Designing a minibinder against a VOC family protein

The target is a VOC family protein from Actinomycetes.

Target sequence: MVSITGWHHITYPVGDIDAASAWYTRVLGGEVVMKTGFSDIDKRAGRNRQIWVKAGDSIINLAEGPVIARPEDLHFYHYAMHSPVDQLDEWIAHLEANDVEVLGPYGHGGVGLLSLYFDDPFGYRLEIIFDFGEYEVAKEEAIKRGGALGNPSAQYDWE

Starting binder sequence: GKEEKIKKVEKIFSEFIDFLLEKGKITKEEADEQLEKIKEEAESSKEYELDNVIEQINEHDKHLEDKSPEQKKKEYIKRAKNIVLFYTKPGLQ

Folding the sequences together gives this model.
């Protein structure tokens, strides 16, 4: 019997790892918990530098390497982190205070989930998701803040 | 009926898009693309889906009624942009 117990990390290649580490620490409230590749032995071996920034139970591994050009439509490839519903307004205010444009809050089909979407300055989209429980509650909370939801017809029907 | 609601949704969104273009928040190319997508979405929607969009827009208007003129302008720009992006950009579903 095999199982997965959770996500450990996502790896984001970045050109300026020190700037990226500072941004993720400041904006996500993350903490640097590991660094690798900084020794002279590593440099001689051609190993890239990597910094782990922990935010809640998730790790974002910032990996120093070539900047890869991204088509704009690759924003669909993003990662989401959850936060308690009572922090929704604090996140909006915090992101704005750090000059981060926030999209949303947006809903997900006919369920009670709302998300804030934003971009880091290194080319990656981030999402923070909030569970309000029910569609009609999420709808009210989204519209109050200028957001939107899809139709409730997107129900869980996996026949 | 449904055709009347399609035209209503298309009209509302074209007004949002024209406003955003006038305020320099989107380019003409973006406005043209957004208008095409809104038309496609509205014409392929079920009647209750159109009702939901119209209801959400009406609820947005309610949240503007008690704002000062300066606040209304700022809020309208934010809300119009959010609403148009939600219905026209992939990756925000």
């Amino acid at each position: 019997m095999v199982s997965i117990t959770g996500w450990h990390h996502i790896t984001y290649p970045v050109g300026d790892i020190d700037a990226a580490s500072a941004w993720y620490t400041r904006v996500l409230g993350g903490e640097v918990v590991m660094k690798t590749g900084f020794s002279d032995i590593d440099k001689r071996a051609g190993r890239n530098r990597q910094i782990w920034v922990k935010a809640g139970d998730s790790i974002i591994n910032l990996a120093e390497g070539p900047v890869i050009a991204r088509p704009e439509d690759l924003h669909f490839y993003h990662y989401a982190m959850h936060s308690p519903v009572d922090q929704l307004d604090e996140w909006i205010a915090h992101l704005e205070a750090n000059d981060v444009e926030v999209l949303g809050p947006y809903g997900h089909g006919g369920v009670g989930l709302l998300s804030l979407y934003f971009d880091d300055p290194f080319g990656y989209r981030l999402e923070i998701i909030f569970d309000f429980g029910e569609y009609e509650v999420a709808k009210e909370e989204a519209i109050k803040r200028g957001g939107a939801l899809g139709n409730p017809s997107a129900q869980y029907d996996w026949e | 009926g449904k055709e009347e609601k399609i035209k209503k949704v298309e009209k509302i969104f074209s007004e949002f898009i024209d406003f955003l273009l006038e305020k320099g928040k989107i380019t003409k190319e973006e406005a043209d693309e957004q208008l095409e997508k809104i038309k496609e979405e509205a014409e392929s929607s079920k009647e209750y889906e159109l009702d939901n969009v119209i209801e959400q827009i009406n609820e947005h208007d309610k949240h503007l009624e008690d704002k000062s003129p300066e606040q209304k302008k700022k809020e309208y720009i934010k809300r119009a942009k959010n609403i148009v992006l939600f219905y026209t950009k992939p990756g925000l579903q």

All structures and outcomes described here are computed predictions, plausible but untested by experiment.

1. Problem: With the starting design as the reference, what does Leu85Ala in the binder's fourth helix do? Solution: It is predicted to improve binding. Leucine only grazes target Leu103 and Tyr106, whereas alanine rests against Leu103, and binder Asn82 now packs against target Gly104. The smaller side chain probably lets the helix settle more snugly. This mutant becomes the reference.

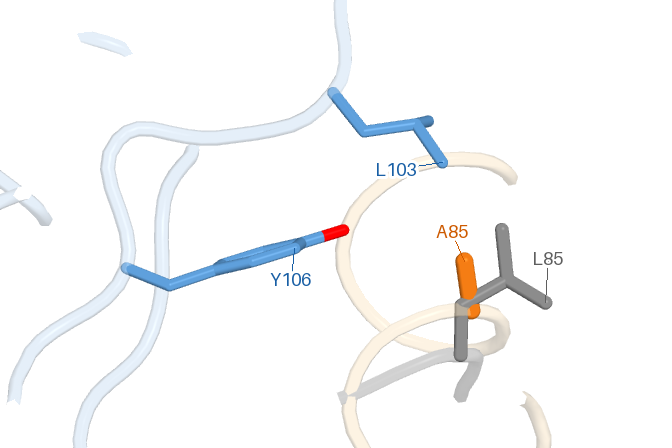
Leu85Ala, with the old side chain in gray, the new one in orange, and target Leu103 and Tyr106 in blue. These views use one predicted model apiece and draw its polar contacts as dashes; some don't hold up in repeat predictions, and the text doesn't count them.

2. Problem: What follows from Glu41Phe, Tyr48Glu and Glu75Phe, in the second, third and fourth helices respectively? Solution: The result is a predicted gain. Binder Phe75 lies against target Arg145 and Gly146, where glutamate had no lasting contact. Binder Tyr48 packed against target Asn151 and hydrogen-bonded to Asp157, while its replacement bonds to Asn151 through its own backbone. Position 41 stays off the interface. The new aromatic packing may outweigh hydrogen bonds lost from binder Arg79 and Asn82, but no substitution can be credited alone. All three enter the reference.

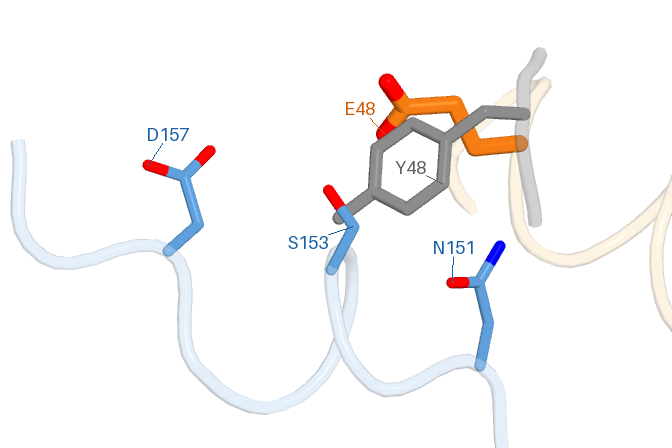
Tyr48Glu beside target Asn151, Ser153 and Asp157.

3. Problem: How does His60Asn in the third helix fare? Solution: Predicted binding is reduced. Histidine packs against target Ile143 and Gly146 and hydrogen-bonds to the Gly147 backbone. Asparagine offers only a bond to the Ile143 backbone, and is probably too short to cover the same surface. The reference keeps histidine.

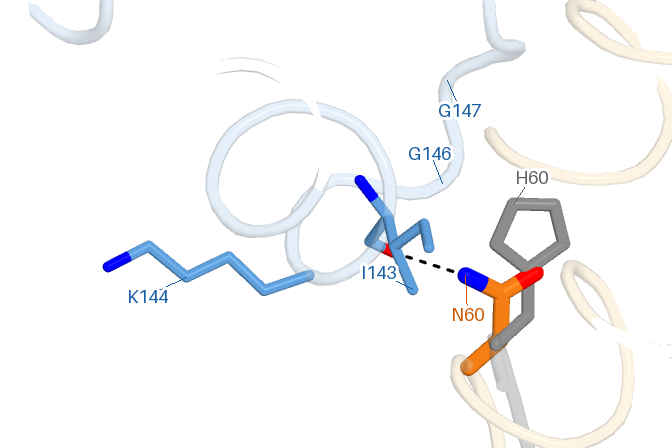
His60Asn with target Ile143, Lys144, Gly146 and Gly147.

4. Problem: What does Gln93His do at the binder's C-terminus? Solution: Predicted binding is essentially unchanged. The residue keeps its backbone hydrogen bond to target Tyr117, loses the one to His108 and gains packing against Phe76. The exchange appears even, and the reference stands.

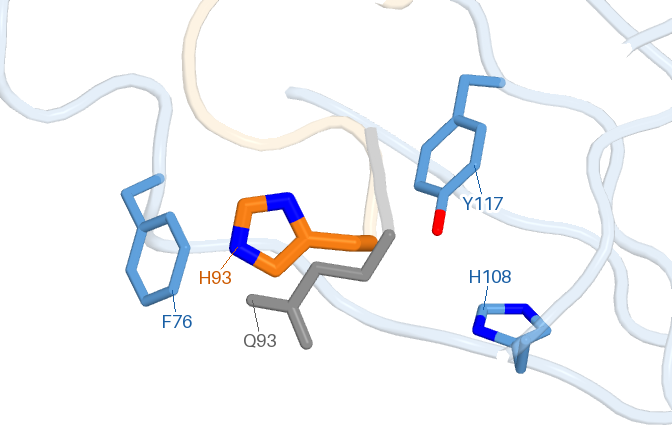
Gln93His near target Phe76, His108 and Tyr117.

5. Problem: What is the effect of Asn82Tyr in the fourth helix? Solution: It brings a large predicted loss. The asparagine amide hydrogen-bonds to the backbones of target Gly104 and Gly146, linking two loops. Tyrosine packs against target Leu103, Gly104 and Tyr106 but makes neither bond. Glycine leaves the backbone accessible to a small polar group, and a bulky ring seems a poor replacement. The mutant is set aside.

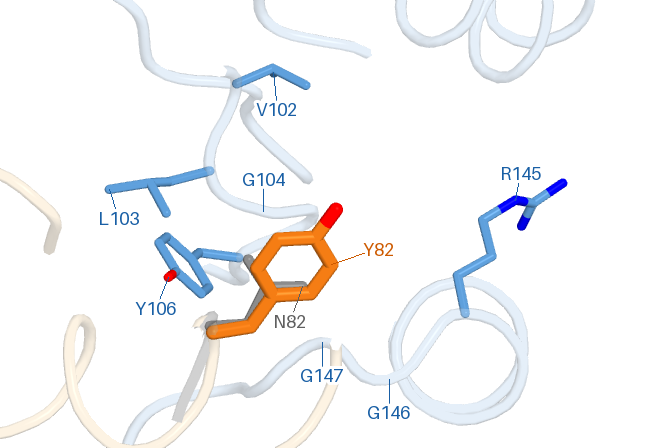
Asn82Tyr among target Leu103, Gly104, Tyr106 and Gly146.

6. Problem: What about Asn82Gln at the same position? Solution: This too is predicted to impair binding greatly, and is dropped. Glutamine still bonds to the backbone of target Gly104 and adds a bond to Tyr106, but the link to Gly146 disappears. With one extra methylene, the amide apparently cannot bridge the loops.

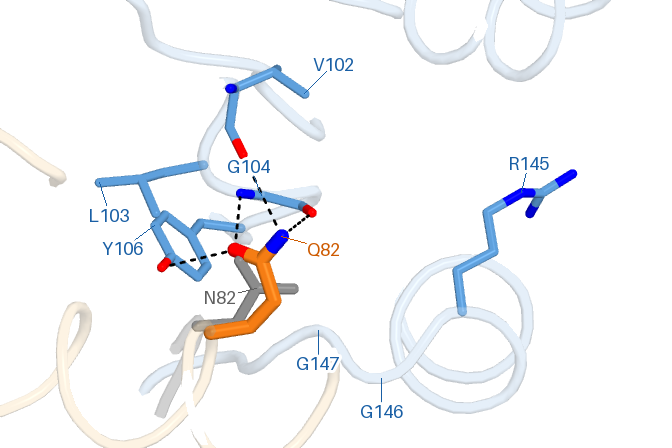
Asn82Gln among target Leu103, Gly104, Tyr106 and Gly146.

7. Problem: What happens when Glu48Leu and Gln56Ala in the third helix join Phe86Ala in the fourth? Solution: Predicted binding falls sharply. Binder Leu48 loses hold of target Asn151. Binder Ala56 gives up glutamine's packing and its hydrogen bond to the target Leu149 backbone. Binder Ala86 still meets target Tyr106, but no longer covers Ala148, Leu149 and Gly150. Stripping contacts from this target loop is the likely cause, although the share of each substitution is unknown. None is kept.

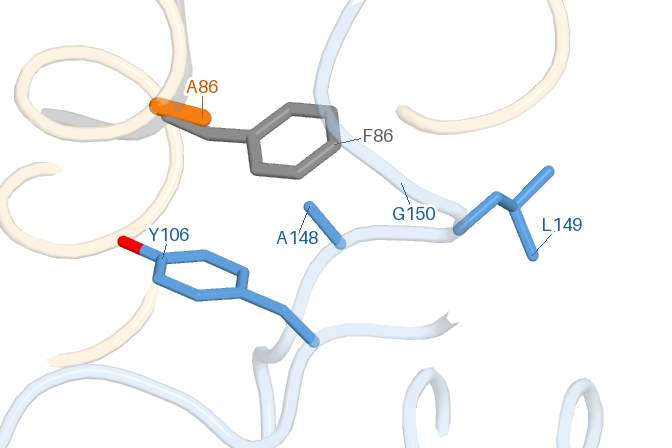
Phe86Ala with target Tyr106, Ala148, Leu149 and Gly150.

8. Problem: How does Glu49Ser in the third helix combine with Asn82Tyr and Phe86Ile? Solution: The predicted loss is large, and the reference stays. The mutant cannot be placed reliably on the target, so its contacts are unknown. Asn82Tyr is damaging alone and may be explanation enough, leaving the other two substitutions unjudged.

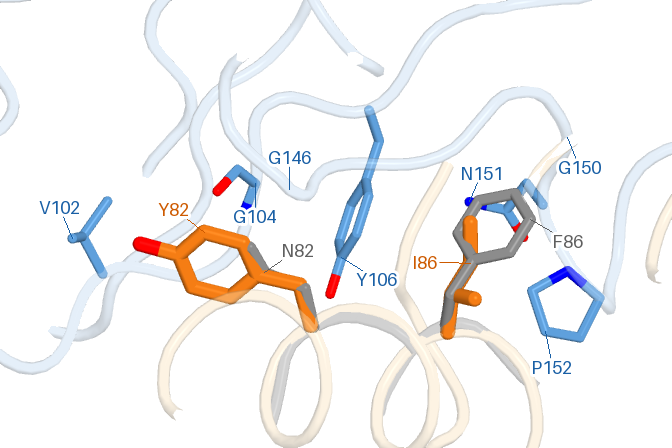
Asn82Tyr and Phe86Ile with target Gly104, Tyr106, Gly146 and Gly150.

9. Problem: What does Gly91Asp do in the binder's terminal loop? Solution: It leaves predicted binding about the same. Glycine only brushes the target, while aspartate packs against target His75 and Phe76 and forms a salt bridge with Arg125. However, binder Leu92 loses its packing against target Leu103, which may offset these additions. The reference retains glycine.

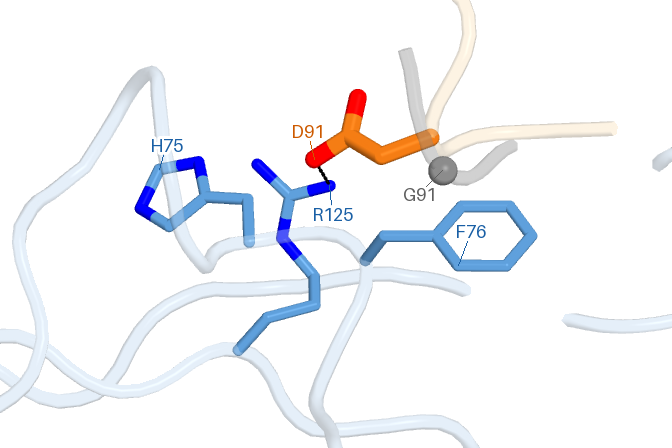
Gly91Asp beside target His75, Phe76 and Arg125.

10. Problem: What comes of His60Gln and His63Tyr in the third helix, with Ile77Glu in the fourth? Solution: There is no clear predicted change. Binder Gln60 preserves the hydrogen bond to the target Gly147 backbone, perhaps because it matches histidine's reach better than asparagine does. Binder Tyr63 stays against target Lys144 but loses Glu140 and Ile143, and position 77 remains out of contact. New bonds, including a salt bridge from binder Glu59 to target Lys139, may compensate. The reference stands.

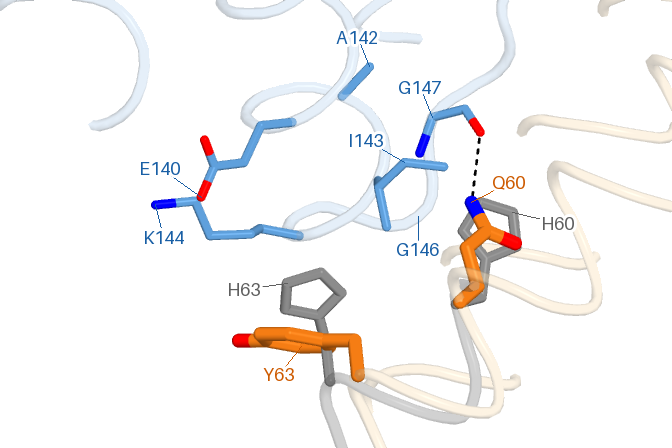
His60Gln and His63Tyr with target Glu140, Ile143, Lys144 and Gly147.

11. Problem: How does the design respond to Ile83Leu in the fourth helix? Solution: Predicted binding holds level. Isoleucine skims target Gly147 and Ala148, and leucine packs more fully against Ala148. Rearranging a hydrophobic side chain of the same size seems to matter little here, and the substitution is not adopted.

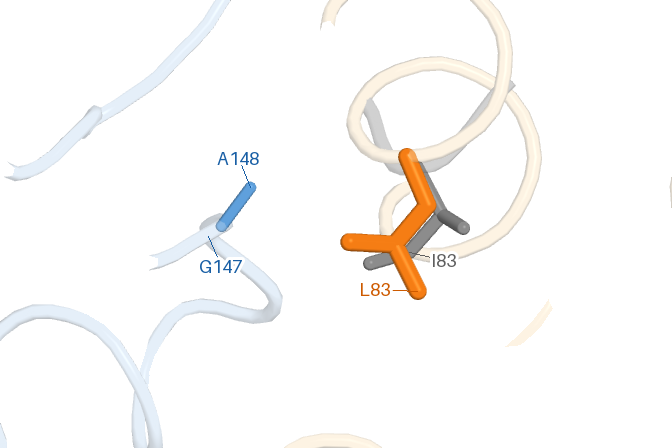
Ile83Leu next to target Gly147 and Ala148.

12. Problem: What is the effect of Gln56Trp in the third helix? Solution: It is predicted to impair binding severely. Tryptophan still packs against target Ala148 and Leu149, but loses glutamine's contact with Ile143 and its hydrogen bond to the Leu149 backbone. Binder Asn52 loses its bond to that backbone too. A slender amide probably fits this loop better than a broad ring, and the reference keeps it.

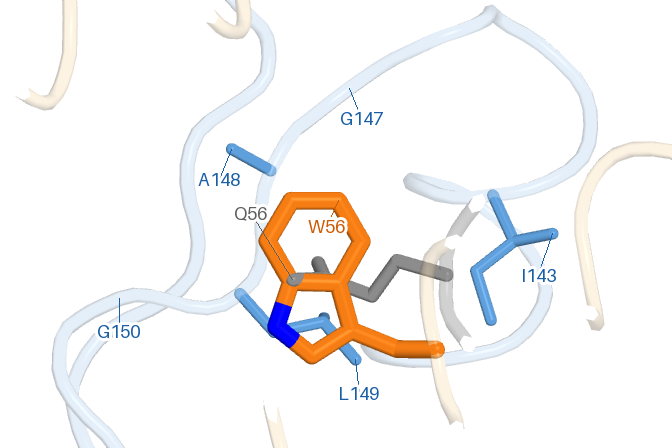
Gln56Trp with target Ile143, Ala148 and Leu149.

13. Problem: What do Glu49Lys and Glu59Ile in the third helix do alongside Asn82Asp? Solution: They give a large predicted loss and are discarded. No dependable arrangement of the complex emerges, so contacts cannot explain the result. Asn82Asp is a reasonable suspect, since aspartate has asparagine's shape but cannot donate hydrogen bonds to backbone carbonyls. Its effect is not isolated, however.

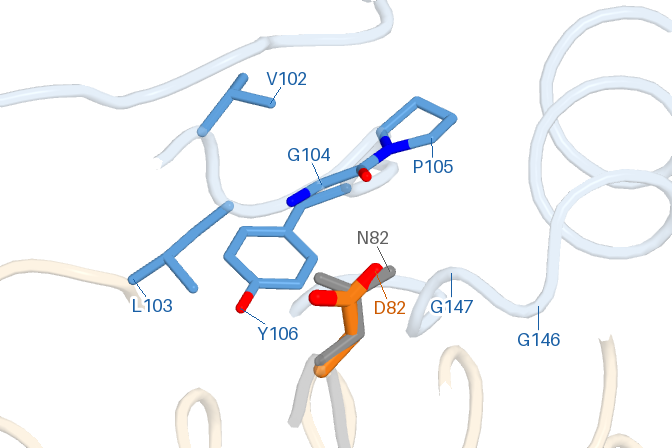
Asn82Asp with target Gly104, Tyr106 and Gly146.

14. Problem: How do Glu55Lys and His63Ser in the third helix fare with Gln93Ser? Solution: Predicted binding is about unchanged. Binder Lys55 replaces a salt bridge to target Lys139 with a nearby like charge, but binder Glu59 takes over the pairing, which may cushion the change. Binder Ser63 scarcely reaches target Ile143 and Lys144, where histidine packed, and binder Ser93 keeps its backbone bond to target Tyr117. The reference remains.

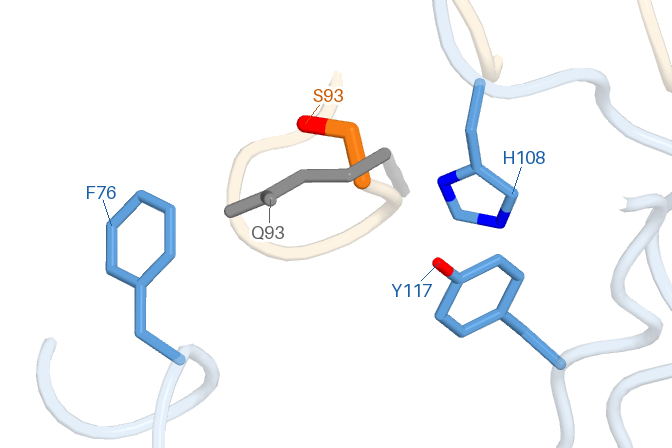
Gln93Ser near target Phe76, His108 and Tyr117.

15. Problem: What if His60Gln and His63Tyr come with their helix neighbor Asp61Leu? Solution: Predicted binding is greatly reduced, and the mutant is dropped. The contacts offer little explanation: binder Gln60 still bonds to target Gly147, binder Tyr63 packs against target Ile143 and Lys144, and position 61 has no stable contact before or after. Since mutant 10 tolerates the other two substitutions, suspicion falls on Asp61Leu, perhaps through an effect on the binder's own fold.

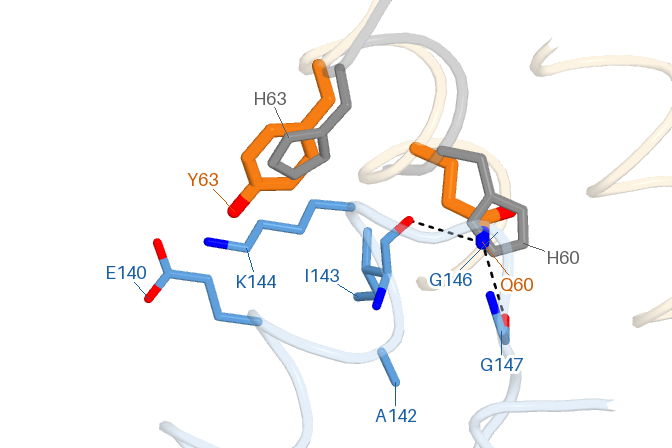
His60Gln and His63Tyr beside target Glu140, Ile143, Lys144 and Gly147.

16. Problem: What results from Glu59Arg together with Lys81Ser and Ala85Phe in the fourth helix? Solution: A large predicted loss follows, and the reference stays. The binder's placement is too uncertain to read contacts from. Serine cannot reproduce the salt bridge from binder Lys81 to target Glu101, and phenylalanine may crowd target Leu103. Crowding would agree with mutant 1, but remains an inference.

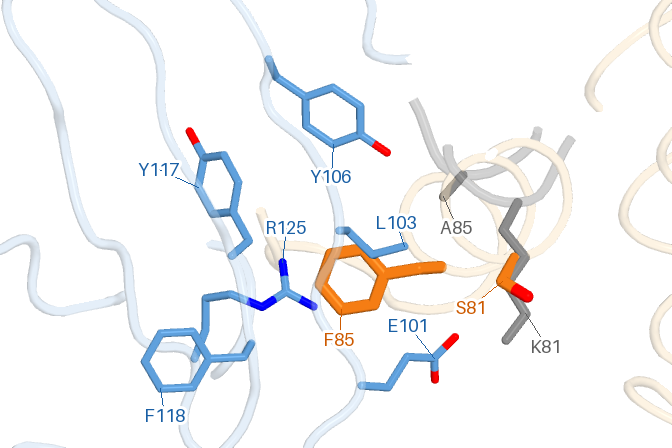
Ala85Phe and Lys81Ser, overlaid on the reference's pose, with target Glu101, Leu103 and Tyr106.

17. Problem: What do Asn52Ile and Glu59Leu in the third helix do with Lys89Asp in the terminal loop? Solution: Together they are predicted to improve binding. Binder Ile52 gives up a hydrogen bond to the target Leu149 backbone but extends its packing from Asn151 to Pro152. Binder Leu59 meets target Ile143 as glutamate did, now with a fully hydrophobic side chain. Binder Asp89 forms a salt bridge with target Arg125, where lysine had no lasting partner. Any of these may contribute, and the mutant becomes the reference.

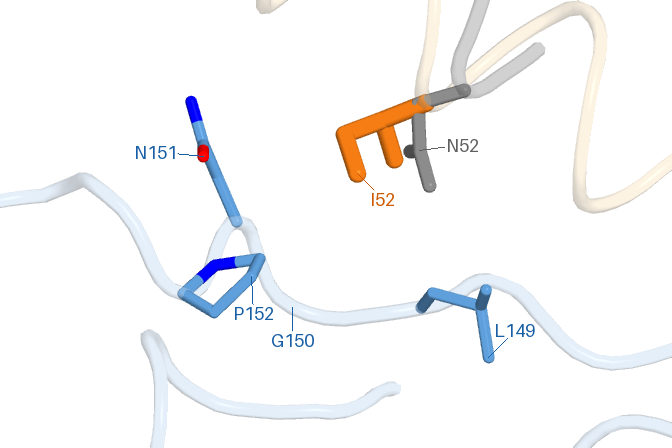
Asn52Ile with target Leu149, Gly150, Asn151 and Pro152.

Mutant 17 is the best design overall, with a large predicted gain over the start. It carries Glu41Phe, Tyr48Glu, Asn52Ile, Glu59Leu, Glu75Phe, Leu85Ala and Lys89Asp.

Final binder sequence: GKEEKIKKVEKIFSEFIDFLLEKGKITKEEADEQLEKIKEFAESSKEEELDIVIEQINLHDKHLEDKSPEQKKKFYIKRAKNIVAFYTDPGLQ

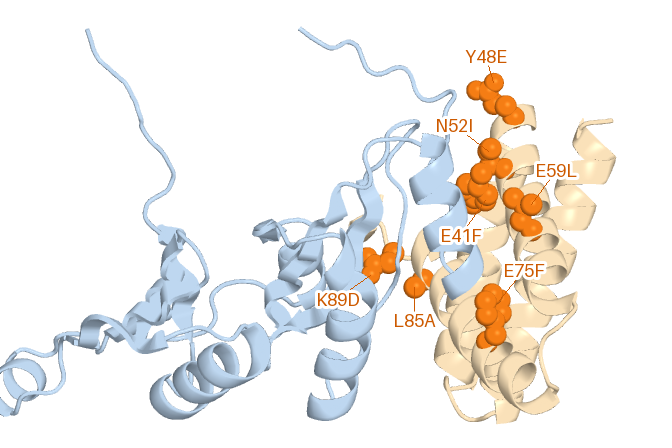
The final complex, with the target in pale blue, the binder in pale orange and side chains that differ from the start as orange spheres.

Above all, the predictions favor polar side chains sized to reach the backbone of the target's glycine-rich loops. Binder Asn82 bridges target Gly104 and Gly146, binder Gln56 bonds to target Leu149, and binder His60 bonds to target Gly147. Around these, the favored design places a small Ala85 against target Leu103, an aromatic Phe86 against target Tyr106 and Ala148, and a positive Lys81 beside target Glu101. Hydrophobic side chains at binder positions 52, 59 and 75 and an acidic one at 89 accompany predicted gains, though only in combinations.

Binder positions 55, 63, 83, 91 and 93 appear more forgiving, and an added contact there need not improve predicted binding. The predictions argue against lengthening binder Asn82, shortening His60 to asparagine or putting a bulky ring at position 56, and they suggest caution with large side chains at 85 and with replacing Asp61.